# Reshaping an antibody interface on a MerR family regulator

The surface this antibody Fv covers is a patch of helices and adjoining loops, mixing charged, polar and hydrophobic side chains. It belongs to a MerR family DNA-binding transcriptional regulator from a Myxococcales bacterium. Every structure here, and every gain, loss or tie, is computed rather than measured.

Target sequence: MANSDSPKLTLDLDEAPRWITTAEAAQIARVTVRTVRRWISVGYIRASKPAGGRVLIDRDSLRAFIEDSAA

Starting Fv: VH: QVQLQQSGTELKKPGASVKISCKATGYTSTYDGMEWIKQRPGHGLEWIGEINPRNGGANYNENFKGKATFTANTSSNTVYMQLSSLTSEDSAVYYCARSHPITLETYWGQGTLVTVSA VL: DIVMTQSQKFMSTSVGDRVSVTCKASQNILNRLAWYQEKPGQSPKTLIYSATTRASGVPDRFTGSASGTDFTLTITNVQSEDLAEYFCQQRDGIPFTFGGGTKLEIK

Predicted starting complex, target first:
């Protein structure tokens, strides 16, 4: 718990689109884009990269990760 | 409370390999990552890498790619680190650590001493 | 890699004093900084995470603070059991690098 340090953790995930950029995910979770990329690489959250497009984060997987990590 | 129990002291010859275990008790596998840290006298602490024990996803410090390999056994709540092609530079205390995946609050194991000598 | 510098390798103080251990990051790491205490013969223990948050069970005489890339662990009312080496670690980007450590001796 948390950067919590503290309880976190107000994230406005219900207002976010289903698919969000790494920058948007970082802003919501209050971390850097480097941290979001780390979460993708170890499989904490799901991402997709449409051909020719940016990496997009499944907002629901981000919510699940945040909620499952809350103590 | 999480408790981390590491396997015991290892004495190895150069060229051998070693596999260190780290078993978590009180651990729920839903959100915890496991990390490995090397401590040599005079060289401080070095982060080796991390593993998501749920799926085996791992990140390695570039300096340890080819040296360290992580695996996990989810059914026993145990993660492992194998060190290959041992040299005297691998003589160190190795810690596993459990970290909250978001805040990165960290709990440390007791350490495993590895000594490599001819 | 993000370099973490603890410029004081060794510090000496007395019981009851106030001491500050410093750590500087080579780039902005937000609040992603931990402080660890390693007492002789013991494994490291987390004192502070997220730059300013005390870990469970850590006395409130241990305080973390940050200004830009400068991070400080302040120990007030130093006790004899605070004899230890103190390490910072950045937790923003892999590899999660450590400072070189500061050994605190209690007179």
């Amino acid at each position: 718990m948390a950067n919590s340090d503290s309880p976190k953790l107000t994230l406005d995930l219900d207002e976010a689109p289903r698919w969000i950029t790494t920058a948007e995910a970082a802003q919501i979770a209050r971390v850097t884009v480097r941290t979001v990329r780390r979460w993708i690489s170890v499989g904490y959250i799901r991402a997709s990269k449409p051909a020719g497009g940016r990496v997009l984060i499944d907002r629901d997987s981000l919510r699940a990760f945040i909620e499952d990590s809350a103590a | 409370q999480v408790q981390l129990q590491q396997s015991g002291t290892e004495l190895k010859k150069p060229g051998a390999s070693v596999k260190i275990s780290c078993k978590a008790t009180g651990y729920t596998s839903t959100y915890d990552g496991m990390e490995w840290i090397k401590q040599r006298p005079g060289h401080g602490l070095e982060w080796i890498g991390e593993i998501n024990p749920r799926n085996g996803g791992a990140n390695y410090n570039e300096n340890f790619k080819g040296k360290a390999t992580f695996t996990a056994n989810t059914s026993s709540n145990t993660v492992y680190m194998q060190l290959s092609s041992l040299t005297s530079e691998d003589s160190a205390v190795y810690y596993c650590a459990r970290s909250h995946p978001i805040t990165l609050e960290t709990y440390w194991g007791q350490g495993t001493l590895v000594t490599v000598s001819a | 890699d993000i370099v973490m510098t603890q410029s004081q390798k060794f510090m000496s103080t007395s019981v009851g004093d106030r001491v500050s251990v410093t750590c500087k990051a080579s780039q902005n790491i937000l609040n992603r900084l931990a402080w660890y205490q390693e007492k002789p013969g013991q494994s490291p223990k987390t004192l502070i995470y997220s730059a300013t948050t005390r870990a469970s069970g850590v006395p409130d005489r241990f305080t973390g603070s940050a200004s830009g890339t400068d991070f400080t662990l302040t120990i007030t009312n130093v006790q004899s059991e605070d004899l230890a080496e103190y390490f910072c670690q950045q937790r923003d980007g892999i590899p999660f690098t450590f400072g070189g450590g500061t050994k605190l001796e209690i007179k």

Numbering is sequential along each chain. HC and LC mark the antibody's heavy and light chains, and residues without either label belong to the target. Each step mutates the incumbent, the best design so far, and is compared with it.

## Step 1: HC aspartate 32 to glutamine

Under HC aspartate 32 to glutamine, predicted binding is unaffected. Either side chain only grazes Tyr44 from CDR-H1, so the charge seems dispensable, although HC Pro101 stops packing against that tyrosine. The incumbent stays.

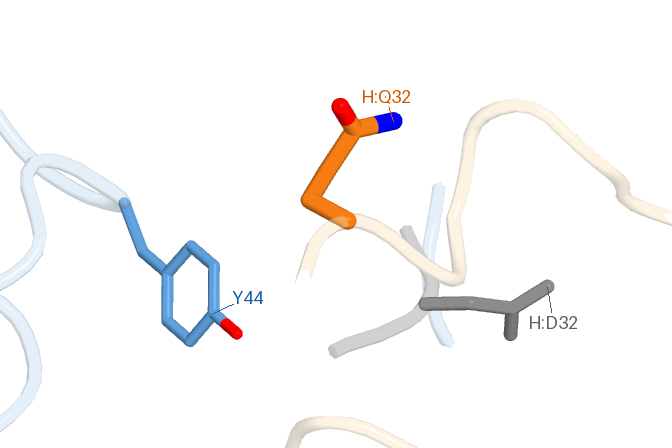
HC aspartate 32 to glutamine beside Tyr44, with the old side chain gray, the new one orange and target residues blue. The close-ups each come from a single predicted structure, whose polar contacts are dashed; the description keeps to bonds found in a majority of the models.

## Step 2: HC isoleucine 102 to leucine

Changing HC isoleucine 102 to leucine does not alter predicted affinity. In CDR-H3, isoleucine rests on Trp39, Phe65, Ile66 and Ser69, a largely hydrophobic patch. Leucine keeps all but Ile66, while HC Pro101 loses its backbone hydrogen bonds to Arg38 and Trp39. Isoleucine remains.

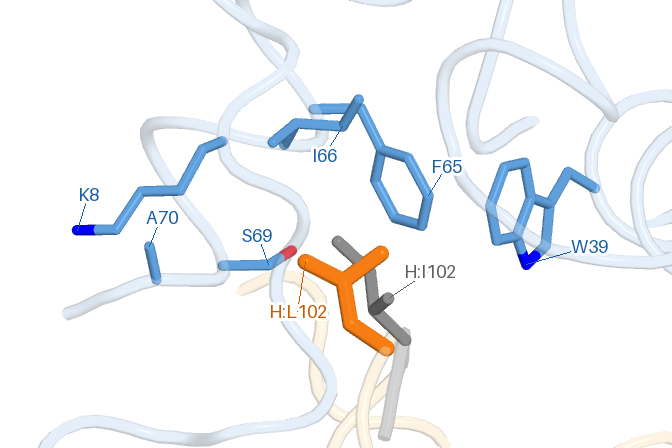
HC isoleucine 102 to leucine among Trp39, Phe65, Ile66 and Ser69.

## Step 3: LC aspartate 92 to threonine

For LC aspartate 92 to threonine, the computed result is a large loss of binding. The CDR-L3 aspartate packs against Thr32 and hydrogen-bonds to it; with threonine, no reliable pose emerges. The carboxylate may suit this arginine-rich region, and it stays.

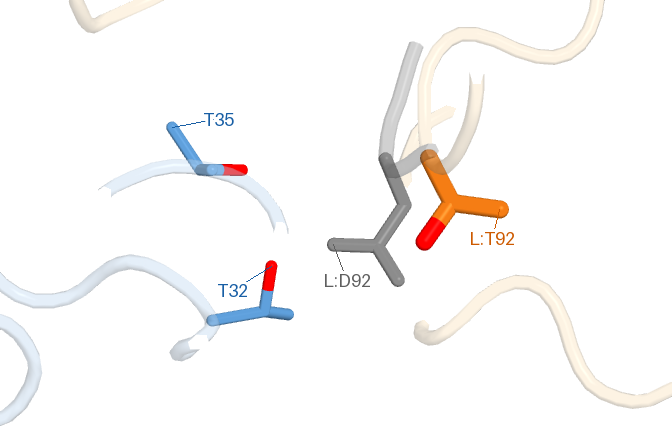
LC aspartate 92 to threonine near Thr32 and Thr35.

## Step 4: HC glutamate 50 to glutamine, LC threonine 53 to tryptophan

Together, these mutations greatly weaken the predicted interaction and leave the pose uncertain. HC Glu50, in CDR-H2, packs against Arg38 and Val42 and forms a salt bridge with Arg38 that neutral glutamine cannot. LC Thr53, in CDR-L2, has no stable contact. The missing charge is a plausible cause, but tryptophan's bulk could contribute. Both are discarded.

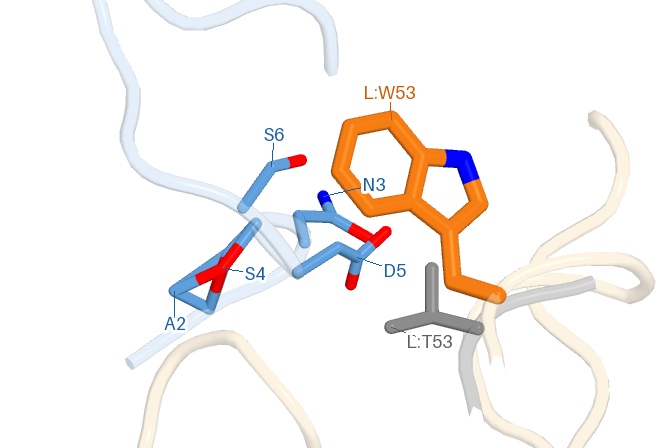
LC threonine 53 to tryptophan near target residues Ala2 to Ser6, with the variant overlaid on the earlier pose.

## Step 5: LC tyrosine 49 to valine

The LC tyrosine 49 to valine variant is predicted to bind far less strongly than the incumbent, and it has no dependable pose. This framework tyrosine makes no lasting target contact, so contacts cannot explain the loss. Perhaps it supports neighboring loops. It is retained.

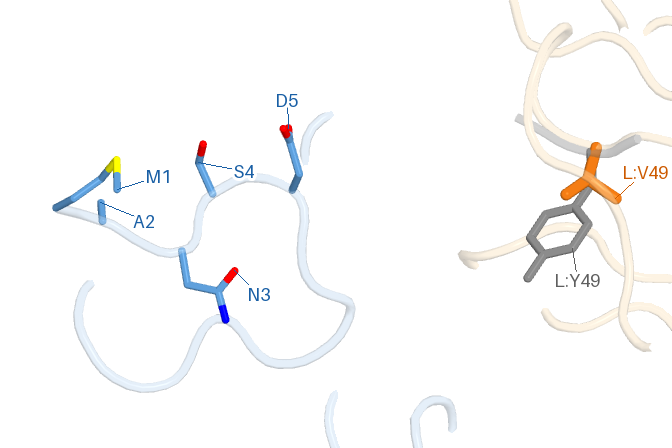
LC tyrosine 49 to valine near target residues Met1 to Asp5.

## Step 6: LC phenylalanine 96 to histidine

With LC phenylalanine 96 to histidine, modelled binding is worse. Both CDR-L3 rings pack against Arg38, and hydrogen bonds even appear from LC Gln27 to Arg34 and LC Asp92 to Thr35. A smaller, more polar ring may be a poorer partner for arginine. Phenylalanine stays.

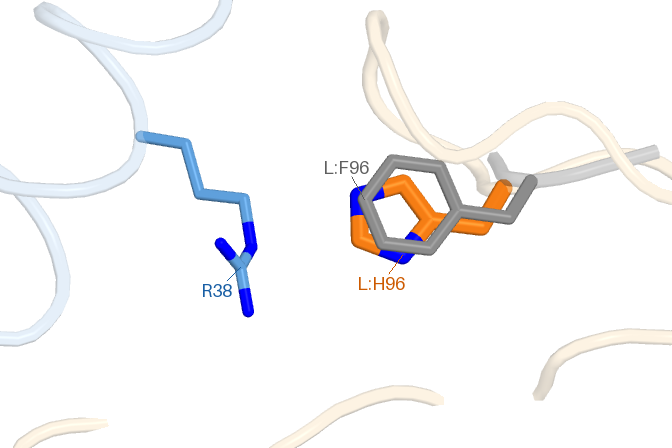
LC phenylalanine 96 to histidine against Arg38.

## Step 7: HC threonine 30 to arginine

Changing HC threonine 30 to arginine leaves expected affinity about the same. The CDR-H1 threonine only brushes Asp68, whereas arginine forms a salt bridge with it, and HC Tyr31 gains packing and a backbone hydrogen bond with Tyr44. The cost of shedding water may offset these gains. The incumbent holds.

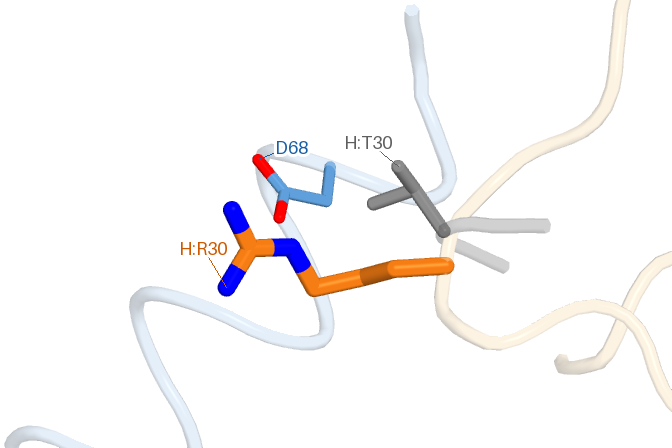
HC threonine 30 to arginine beside Asp68.

## Step 8: HC asparagine 52 to lysine, LC aspartate 92 to glutamate

For this pair, the prediction is a loss of binding relative to the incumbent, with no trustworthy pose. HC Asn52, in CDR-H2, hydrogen-bonds to the Val42 backbone and packs against Val42 and Tyr44, while LC Asp92 engages Thr32. Both replacements are longer and may overshoot these close contacts, but their effects cannot be separated. Neither is kept.

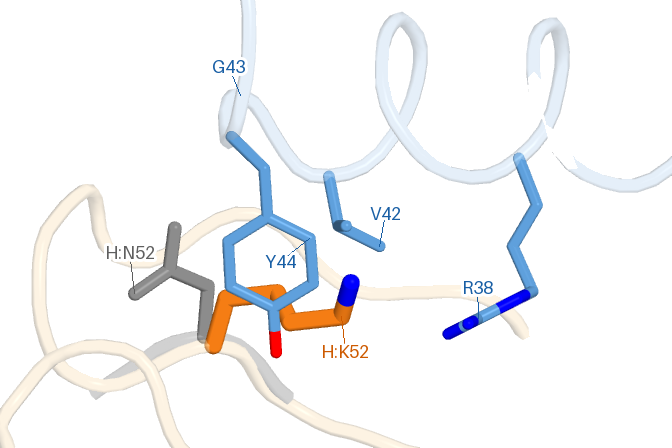
HC asparagine 52 to lysine near Arg38, Val42 and Tyr44, with the variant overlaid on the earlier pose.

## Step 9: LC arginine 32 to glycine, LC glycine 93 to threonine

These two mutations leave the predicted interaction about as strong as before. Glycine in CDR-L1 gives up the arginine's faint contact with Val31 and Thr35. Threonine in CDR-L3 turns a glancing contact with Arg34 into packing and a hydrogen bond. Meanwhile Thr32 loses its packing with LC Leu30 and its hydrogen bond with LC Asp92, so gains and losses may cancel. The incumbent stays.

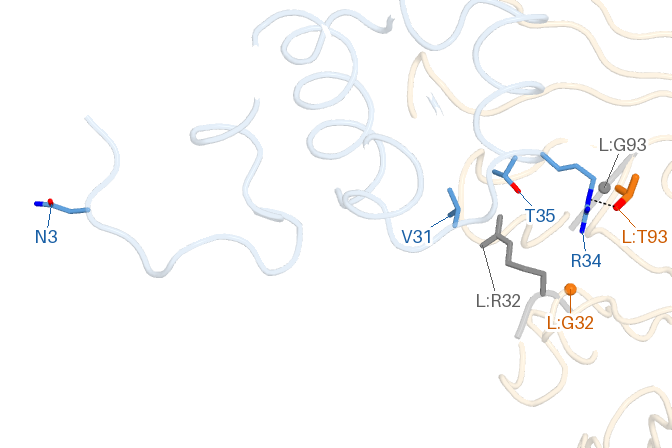
LC arginine 32 to glycine and LC glycine 93 to threonine near Val31, Arg34 and Thr35.

## Step 10: HC glycine 57 to leucine, HC histidine 100 to asparagine

This double variant is predicted to bind more strongly than the incumbent. In CDR-H2, leucine packs against Val42, which glycine hardly reaches. In CDR-H3, asparagine keeps histidine's hydrogen bond to the Ser69 backbone but not its packing there. Covering the hydrophobic valine may help, though neither mutation is tested alone. Both enter the incumbent.

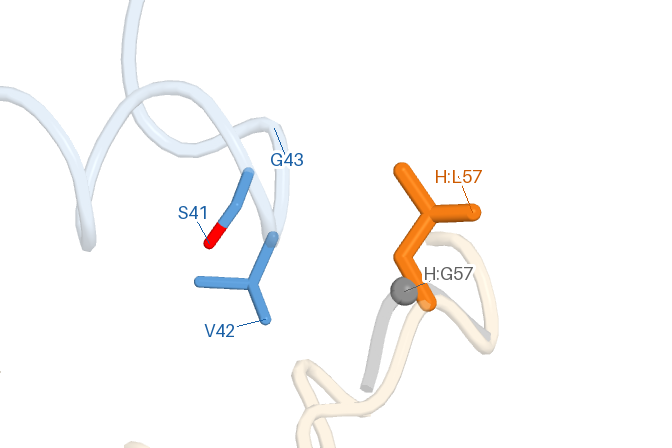
HC glycine 57 to leucine beside Ser41, Val42 and Gly43.

## Step 11: HC tyrosine 31 to arginine

Under HC tyrosine 31 to arginine, computed binding is essentially unchanged. The CDR-H1 tyrosine packs against Asp68; arginine does too, adding a salt bridge with it and packing against Phe65. As in step 7, pairing with Asp68 is not enough, and the mutation is not adopted.

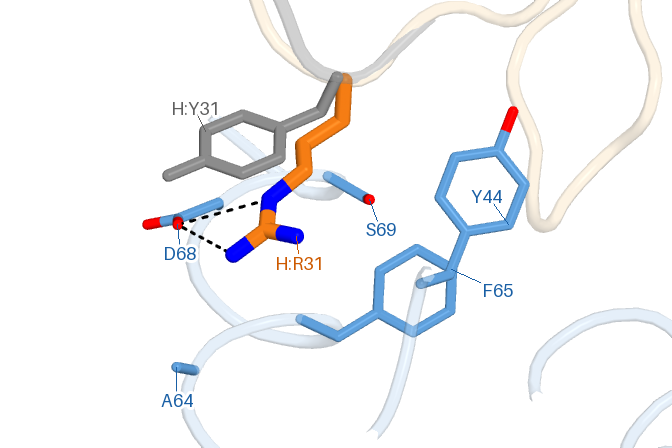
HC tyrosine 31 to arginine near Phe65 and Asp68.

## Step 12: HC tyrosine 31 to arginine, HC isoleucine 102 to leucine

Combined, these mutations increase predicted affinity. HC Arg31 repeats its contacts with Phe65 and Asp68 and now hydrogen-bonds to the Tyr44 backbone. HC Leu102 matches isoleucine's packing, Ile66 included. Each is neutral alone, though leucine's solo test uses an earlier incumbent, so they may cooperate around Phe65. Both are carried forward.

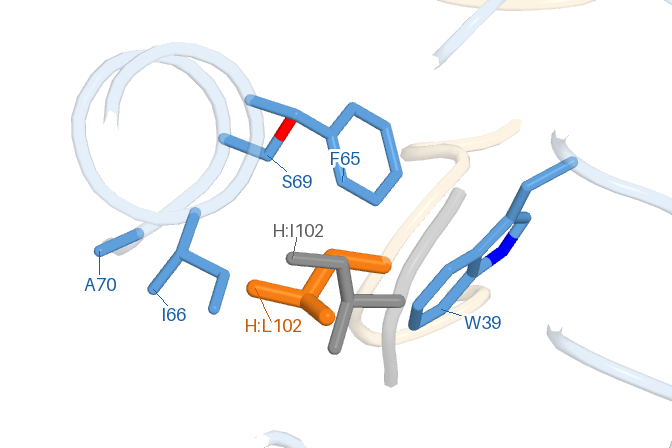
HC isoleucine 102 to leucine against Trp39, Phe65, Ile66 and Ser69.

## Step 13: HC glutamate 50 to tryptophan

For HC glutamate 50 to tryptophan, the modelled result is a large loss of binding, without a credible pose. Tryptophan cannot form the Arg38 salt bridge and may crowd Arg38 and Val42. Both replacements tried here remove the charge, which suggests that it matters. Glutamate stays.

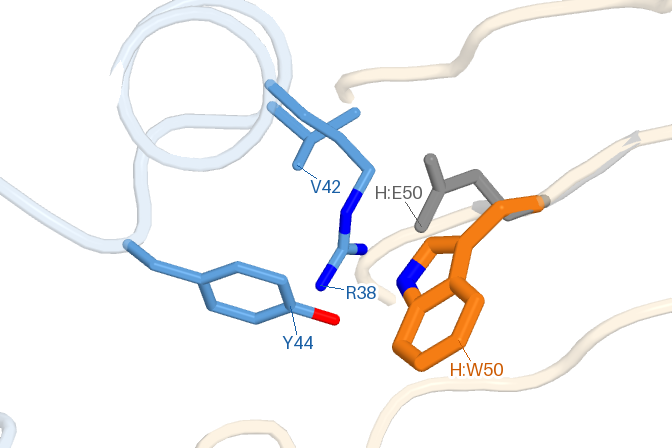
HC glutamate 50 to tryptophan near Arg38, Val42 and Tyr44, with the variant overlaid on the earlier pose.

## Step 14: HC leucine 104 to tyrosine, LC phenylalanine 96 to tyrosine

This pair sharply weakens the predicted interaction. In CDR-H3, HC Tyr104 skims Arg38, as leucine does, and also Trp39. LC Tyr96 keeps its packing against Arg38 and adds a hydrogen bond. However, HC Glu50 loses its packing with Val42, and LC Asp92 a backbone hydrogen bond to Thr35, although LC Arg32 no longer sits close to the like-charged Arg38. Two larger side chains may crowd the site, but neither can be singled out. Both are dropped.

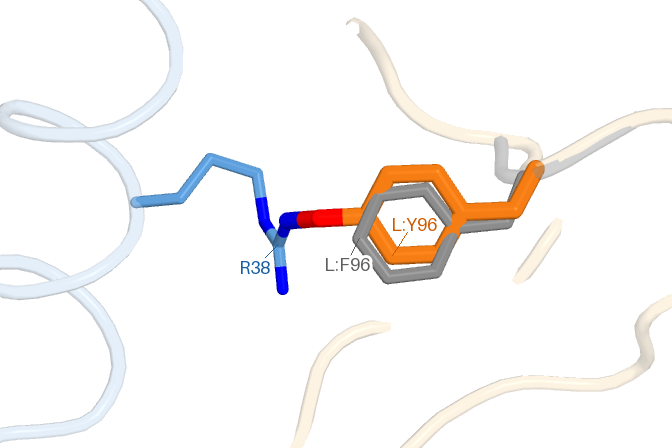
LC phenylalanine 96 to tyrosine against Arg38.

## Step 15: HC leucine 104 to aspartate

The HC leucine 104 to aspartate variant is expected to bind more strongly than the incumbent. Aspartate, like leucine, only grazes Arg38. LC Ile94 stops packing against that arginine and the like-charged LC Arg91 comes close, so direct contacts do not explain the gain. Longer-range attraction to Arg38 might. This variant becomes the incumbent.

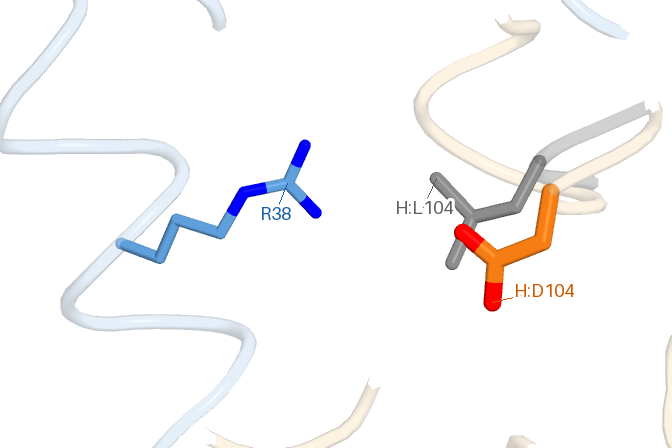
HC leucine 104 to aspartate near Arg38.

## Step 16: LC asparagine 28 to glycine

With LC asparagine 28 to glycine, predicted binding is unaffected. This CDR-L1 position hydrogen-bonds to Arg34 through its backbone, which glycine does equally well. Asparagine is kept.

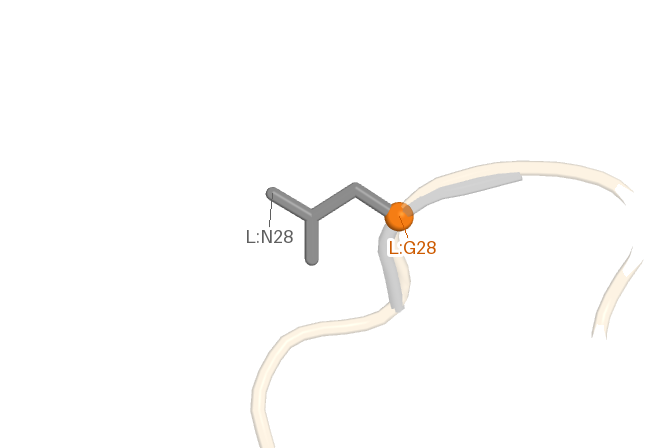
LC asparagine 28 to glycine, with no target residue near enough to draw.

## What this target wants from a binder

The best design is the incumbent from step 15, carrying HC Arg31, Leu57, Asn100, Leu102 and Asp104 with an unchanged LC. It is predicted to bind far better than the starting Fv, through a confidently modelled interface.

Final Fv: VH: QVQLQQSGTELKKPGASVKISCKATGYTSTRDGMEWIKQRPGHGLEWIGEINPRNGLANYNENFKGKATFTANTSSNTVYMQLSSLTSEDSAVYYCARSNPLTDETYWGQGTLVTVSA VL: DIVMTQSQKFMSTSVGDRVSVTCKASQNILNRLAWYQEKPGQSPKTLIYSATTRASGVPDRFTGSASGTDFTLTITNVQSEDLAEYFCQQRDGIPFTFGGGTKLEIK

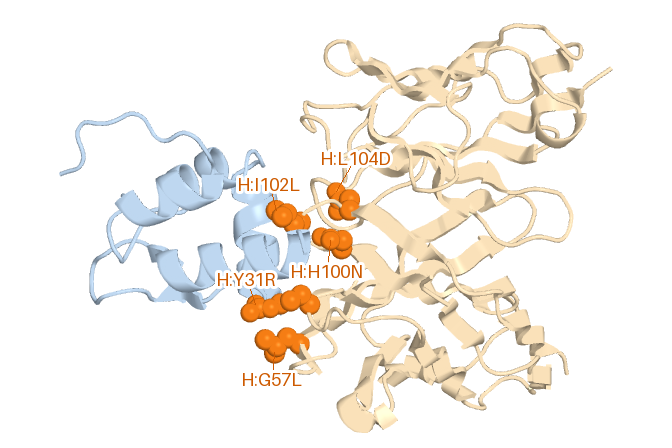
The final complex, with the target pale blue, the binder pale orange and side chains that differ from the start as orange spheres.

Around Arg38, the predictions favor negative charge and a nonpolar ring: HC Glu50 for the salt bridge, HC Asp104 nearby and LC Phe96 for packing. They also favor aspartate at LC 92, which in the final model hydrogen-bonds to Thr32 and Thr35 and forms a salt bridge with Arg34.

The hydrophobic surface suits aliphatic side chains, with HC Leu57 on Val42, HC Pro101 on Tyr44 and Phe65, and HC Leu102 on Trp39, Phe65, Ile66 and Ser69. Short amides supply hydrogen bonds: HC Asn52 and Asn55 to the Val42 backbone, HC Asn59 to Ser41 and HC Asn100 to the Ser69 backbone. HC Arg31 pairs with Asp68, but is favored only together with HC Leu102.

The predictions argue against removing the charge at HC 50 or LC 92, putting histidine at LC 96, placing tyrosines at both HC 104 and LC 96, lengthening HC 52 and LC 92 together, or shrinking LC Tyr49 to valine. An extra hydrogen bond or salt bridge does not by itself promise better predicted binding.